Designing an antibody Fv against a Gemmatimonadota helix-turn-helix transcriptional regulator

Target: MSSDTRSATIKHLRETAQARVENTSLRSVAREIGMSPTGLKKFLQGTAPYSPTLRRLRTWFVQYAAMQGGAVRREEASAALSVLVHDLSPDPRREAATCLLDCVERGYEQSGKTQPAWMSELRAQFGGASQVSQA

Starting Fv, numbered sequentially along each chain: VH: EVQLVESGGGLVQPGGSLRLSCAASGFTISSYGMHWVRQAPGKGLEWVSAINSYEGSTYYADSVKGRFTISRDNSKNTLYLQMNSLRAEDTAVYYCARVRGFGSPALFAADVWGQGTLVTVSS VL: DIQMTQSPSSLSASVGDRVTITCQASQDINDFLNWYQQKPGKAPKLLIYDAKSLHTGVPSRFSGSGSGTDFTFTISSLQPEDIATYYCQQYDSPPRTFGQGTKVEIK

All structures and binding effects here are computed by a model, not measured.

1. The first mutant is heavy-chain E55Q in CDR-H2, where Glu55 has no stable contact with the target. Predicted affinity goes down. The model cannot place the mutant with confidence, so contacts offer no explanation, although losing a negative charge near target Arg73 might matter.

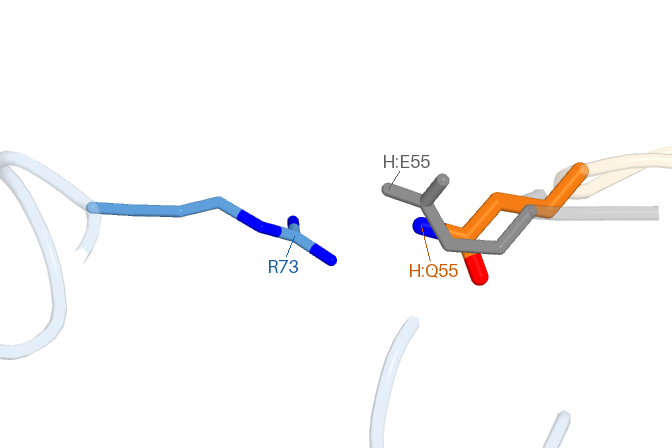
Heavy-chain E55Q near target Arg73, with the old side chain gray, the new one orange and target residues blue. The close-ups each come from a single predicted structure, whose polar contacts are dashed; only those that persist from model to model count as bonds in the text.

2. Light-chain F32L replaces a CDR-L1 ring that rests against target Leu26, Pro37 and Lys41. This mutant looks like a worse binder than the parent sequence in the model. No reliable pose emerges; leucine may cover that patch less well than a flat ring.

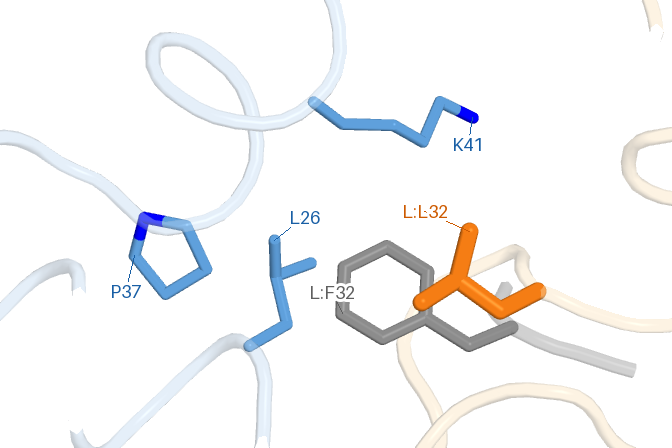
Light-chain F32L with target Leu26, Pro37 and Lys41.

3. Heavy-chain Y59R + light-chain F32V changes that ring along with CDR-H2 Tyr59, which hydrogen-bonds to the target's Ala19 backbone and lies against its Glu22 and Asn23. The pair's predicted effect is to leave binding about as it is. Arg59 only grazes target Asn23, and Val32 only grazes target Leu26. New packing elsewhere, heavy-chain Tyr54 on target Ala19 and light-chain Asp50 on target Lys41, may compensate.

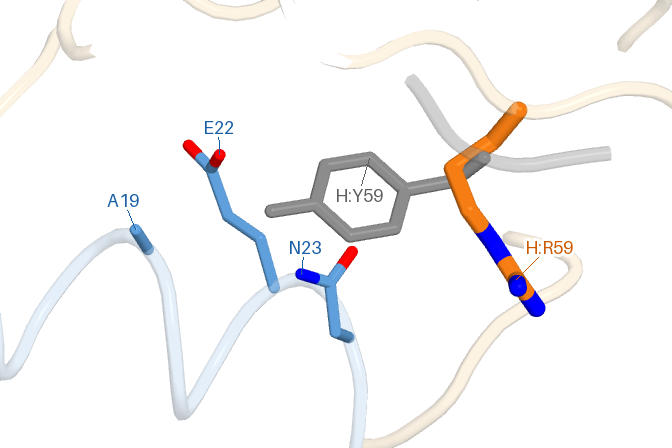
Heavy-chain Y59R with target Ala19, Glu22 and Asn23.

4. Heavy-chain Y59W + light-chain F32L replaces the same two aromatics of the unchanged parent sequence. This mutant is expected to bind about as tightly as the parent. Trp59 packs against target Asn23, and Leu32 against target Leu26 and Lys41. Light-chain Tyr91 and Asp92 lose target Leu26, while heavy-chain Ser53 gains a hydrogen bond to target Gln18. Since F32L alone scored lower, its cost seems to depend on context.

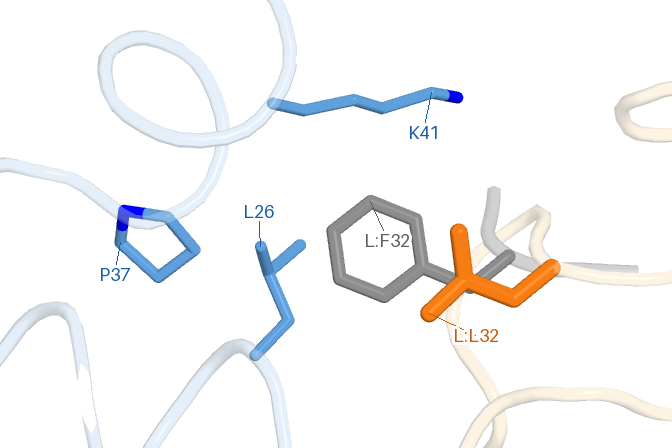
Light-chain F32L with target Leu26, Pro37 and Lys41.

5. Heavy-chain F102V alters CDR-H3, where Phe102 touches target Lys11, Arg14, Glu15 and Leu44 and makes a backbone hydrogen bond to target Gln18. The modelled grip tightens, and this becomes the parent sequence. Val102 gives up target Lys11, keeps the rest and adds packing against target Gln18. A compact, branched side chain probably fits this stretch of helix more comfortably.

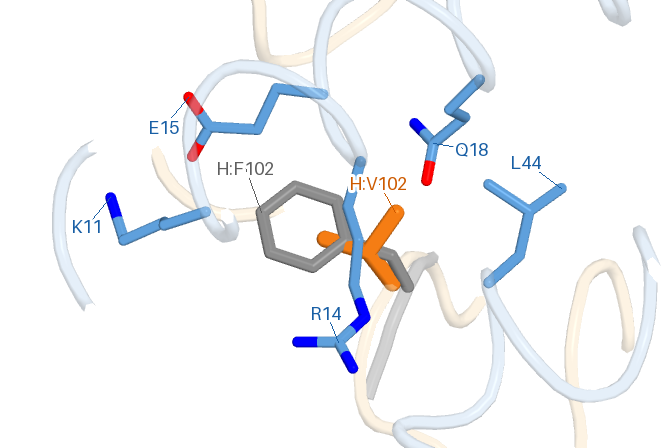
Heavy-chain F102V with target Lys11, Arg14, Glu15, Gln18 and Leu44.

6. Heavy-chain Y59I removes the ring that sits against target Glu22 and Asn23. Predicted affinity stays roughly flat, so the tyrosine stays. Ile59 retains only target Asn23, to which heavy-chain Ser57 adds a hydrogen bond, while heavy-chain Tyr54 loses one to target Thr16. Position 59 appears tolerant, perhaps because a neighbor can compensate.

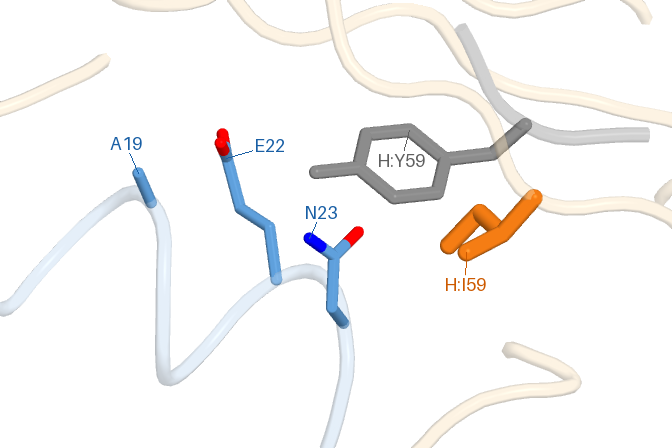
Heavy-chain Y59I with target Ala19, Glu22 and Asn23.

7. Heavy-chain G101P replaces a CDR-H3 glycine that just brushes target Gln18. The mutant looks like a weaker binder than the parent sequence in the prediction. Pro101 makes equally little contact, and light-chain Asn30 loses a hydrogen bond to target Arg27. Local contacts don't explain the drop; the loop may need backbone angles that glycine allows.

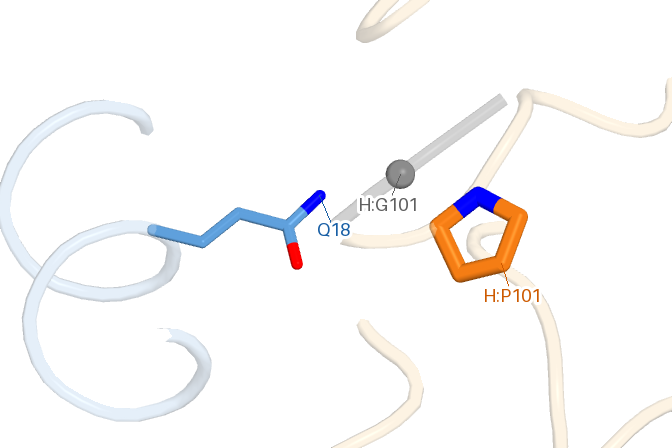
Heavy-chain G101P beside target Gln18.

8. Next is heavy-chain S53H + G103N. Ser53 in CDR-H2 hardly reaches target Gln18, and Gly103 in CDR-H3 makes a backbone-to-backbone hydrogen bond with target Leu44. Their computed effect is to strengthen binding, and both enter the parent sequence. His53 hydrogen-bonds to target Glu15, and Asn103 adds a bond to target Arg14 while keeping the backbone link. Longer polar side chains plausibly reach charged groups the small ones could not, though neither replacement can be credited alone.

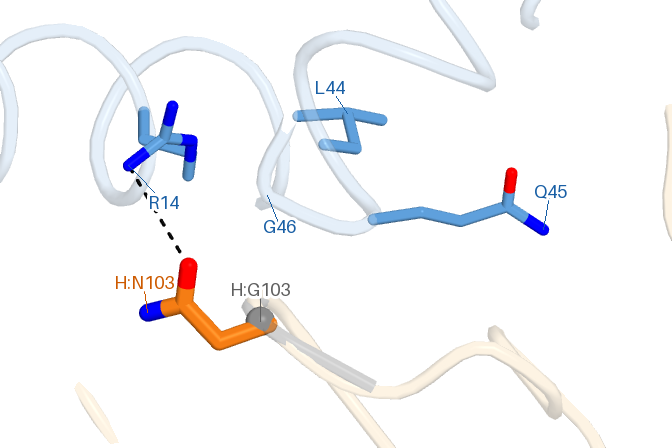
Heavy-chain G103N with target Arg14, Leu44, Gln45 and Gly46.

9. Heavy-chain L107M changes a CDR-H3 leucine nestled against target Leu44 and Gln45. This mutant is predicted to bind less tightly than the parent sequence. Met107 keeps both contacts and reaches target Gln18, but heavy-chain Asn52 and Phe108 stop packing against target Glu22, and light-chain Ser93 leaves target Ser25. The longer side chain may nudge its neighbors out of position.

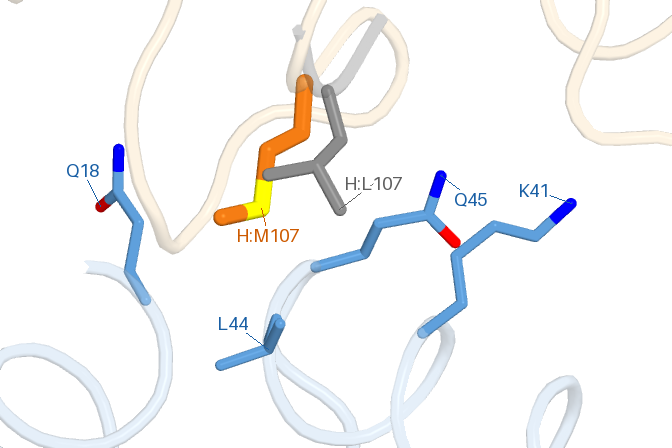
Heavy-chain L107M with target Gln18, Lys41, Leu44 and Gln45.

10. Heavy-chain S104P + light-chain F32L replaces a CDR-H3 serine that skims target Gln45 and the ring on target Leu26, Pro37 and Lys41. The predicted grip loosens sharply. There is no trustworthy pose to inspect. Proline could distort the loop beside the backbone link to target Leu44, but F32L was unfavorable alone earlier, so the blame cannot be divided.

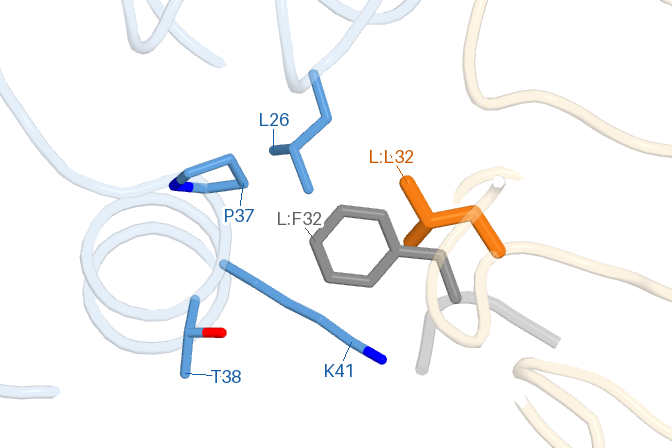
Light-chain F32L with target Leu26, Pro37, Thr38 and Lys41.

11. Heavy-chain Y54W enlarges a CDR-H2 ring that hydrogen-bonds to target His12 and packs against it and target Glu15. Computed affinity holds about level, and the parent sequence stands. Trp54 keeps the packing and extends it to target Lys11 but loses the hydrogen bond, which looks like an even trade.

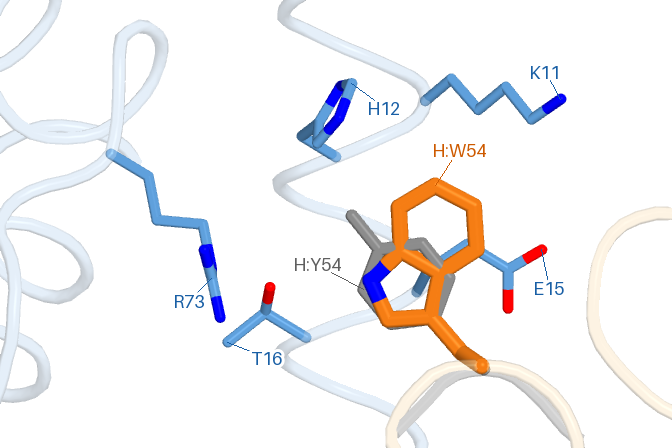
Heavy-chain Y54W with target Lys11, His12, Glu15, Thr16 and Arg73.

12. Light-chain D92Q changes a CDR-L3 aspartate whose only contact is a backbone-to-backbone hydrogen bond with target Leu26. The mutant looks like a better binder in the model and becomes the parent sequence. Gln92 keeps that link, adds hydrogen bonds to the backbone of target Leu26 and Arg27, and packs against the arginine. Light-chain Phe32 also picks up target Thr38, while light-chain Asn30 loses its bond to target Arg27. Glutamine's extra reach and its amide, which both donates and accepts hydrogen bonds, likely suit this exposed backbone.

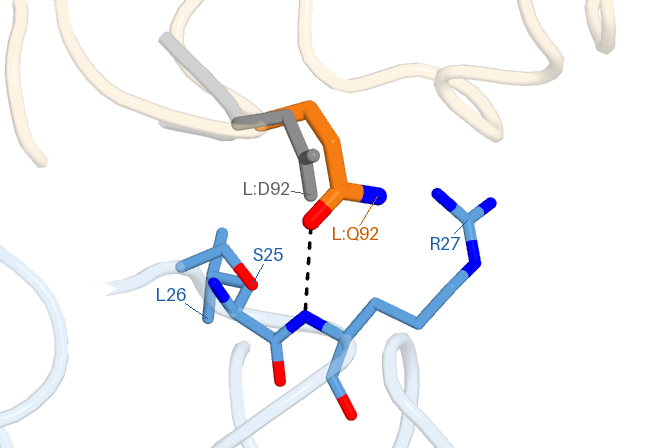
Light-chain D92Q with target Ser25, Leu26 and Arg27.

13. Heavy-chain H53W + G101S replaces the histidine bonded to target Glu15 and the glycine that brushes target Gln18. Together they are expected to weaken binding. Trp53 packs against target Glu15 without the hydrogen bond, Ser101 adds no real contact, and light-chain Pro94 loses target Thr24. The missing bond could be responsible, as could the loss of glycine, which would agree with G101P.

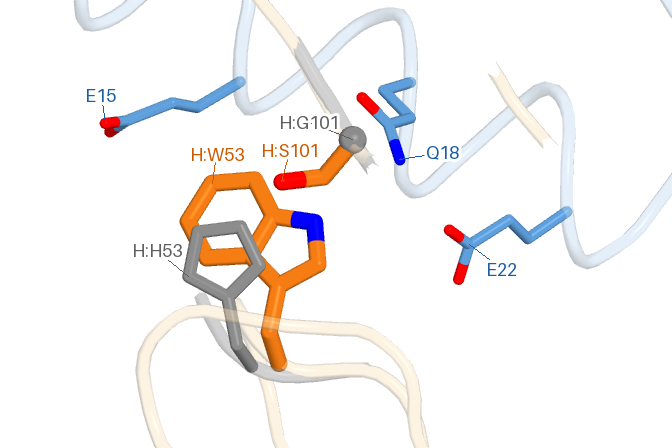
Heavy-chain H53W + G101S with target Glu15, Gln18 and Glu22.

14. Heavy-chain N103G + light-chain F32N removes the asparagine bonded to target Arg14 and the ring covering target Leu26, Pro37, Thr38 and Lys41. The model has this mutant binding less tightly than the parent sequence. Gly103 keeps only the backbone link to target Leu44. Asn32 still touches target Leu26 and hydrogen-bonds to target Lys41, as light-chain Tyr91 now does, but light-chain Gln92 loses a bond to the target's Leu26 backbone. The new polar contacts apparently do not repay the losses, and either replacement could be the cause.

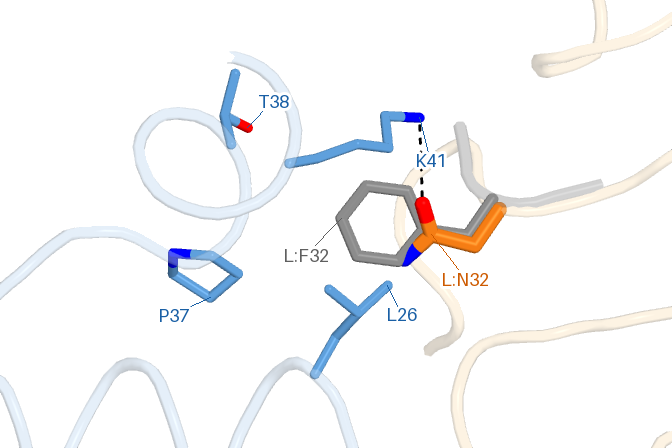
Light-chain F32N with target Leu26, Pro37, Thr38 and Lys41.

15. Heavy-chain Y54L + light-chain Y91F changes two tyrosines, the first contacting target His12 and Glu15, the second, in CDR-L3, lying against target Leu26 and Lys41. The modelled grip stays about as it was, and neither replacement is kept. Phe91 preserves both contacts, suggesting the hydroxyl is dispensable. Leu54 packs against target Glu15 and Ala19, while heavy-chain His53 and Tyr59 lose their hydrogen bonds to those residues. The contacts don't show why these losses cost so little.

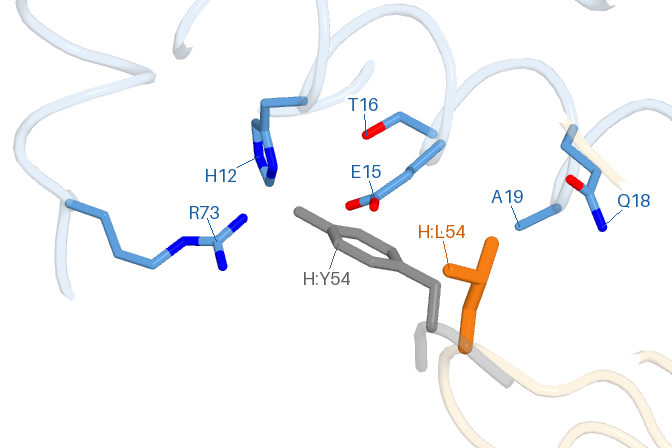
Heavy-chain Y54L with target His12, Glu15, Thr16, Gln18, Ala19 and Arg73.

The best design is mutant 12, carrying heavy-chain S53H + F102V + G103N and light-chain D92Q. It is predicted to bind far better than the starting Fv, though confidence in its interface is only moderate.

Final sequence: VH: EVQLVESGGGLVQPGGSLRLSCAASGFTISSYGMHWVRQAPGKGLEWVSAINHYEGSTYYADSVKGRFTISRDNSKNTLYLQMNSLRAEDTAVYYCARVRGVNSPALFAADVWGQGTLVTVSS VL: DIQMTQSPSSLSASVGDRVTITCQASQDINDFLNWYQQKPGKAPKLLIYDAKSLHTGVPSRFSGSGSGTDFTFTISSLQPEDIATYYCQQYQSPPRTFGQGTKVEIK

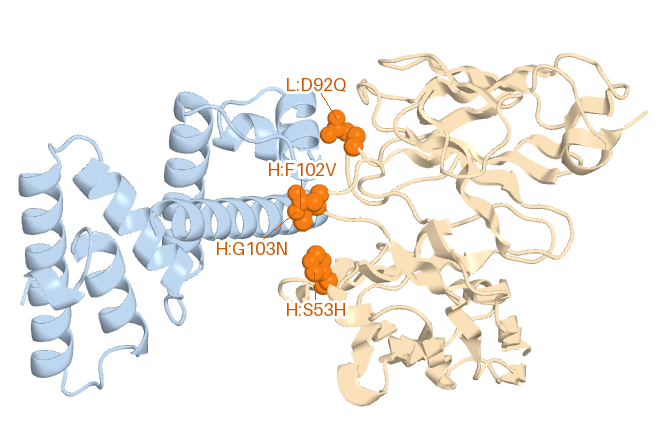
The final complex, with the target pale blue, the binder pale orange and side chains that differ from the start as orange spheres.

Against the target's helical face from Arg14 to Glu22 and nearby Leu44 and Gln45, the predictions favor a well-fitted CDR-H3: glycine at heavy-chain 101, compact valine at 102 and leucine at 107, with Pro105 and Phe108 present throughout. They also favor the polar pair of heavy-chain His53 and Asn103, reaching target Glu15 and Arg14. Heavy-chain 54 and 59 accept other side chains without a clear gain.

On the light-chain side, the predictions favor glutamine at 92 for the target's Leu26 and Arg27 backbone. Phenylalanine is the safest choice at light-chain 32, although smaller hydrophobic residues pass when heavy-chain 59 also changes. Light-chain Asp31 and Asp50 form salt bridges to target Lys41, though neither was varied. The replacements to avoid are proline at heavy-chain 101 and possibly 104, methionine at 107, and glutamine in place of Glu55. More contacts at one residue do not guarantee better predicted binding, so check what its neighbors lose.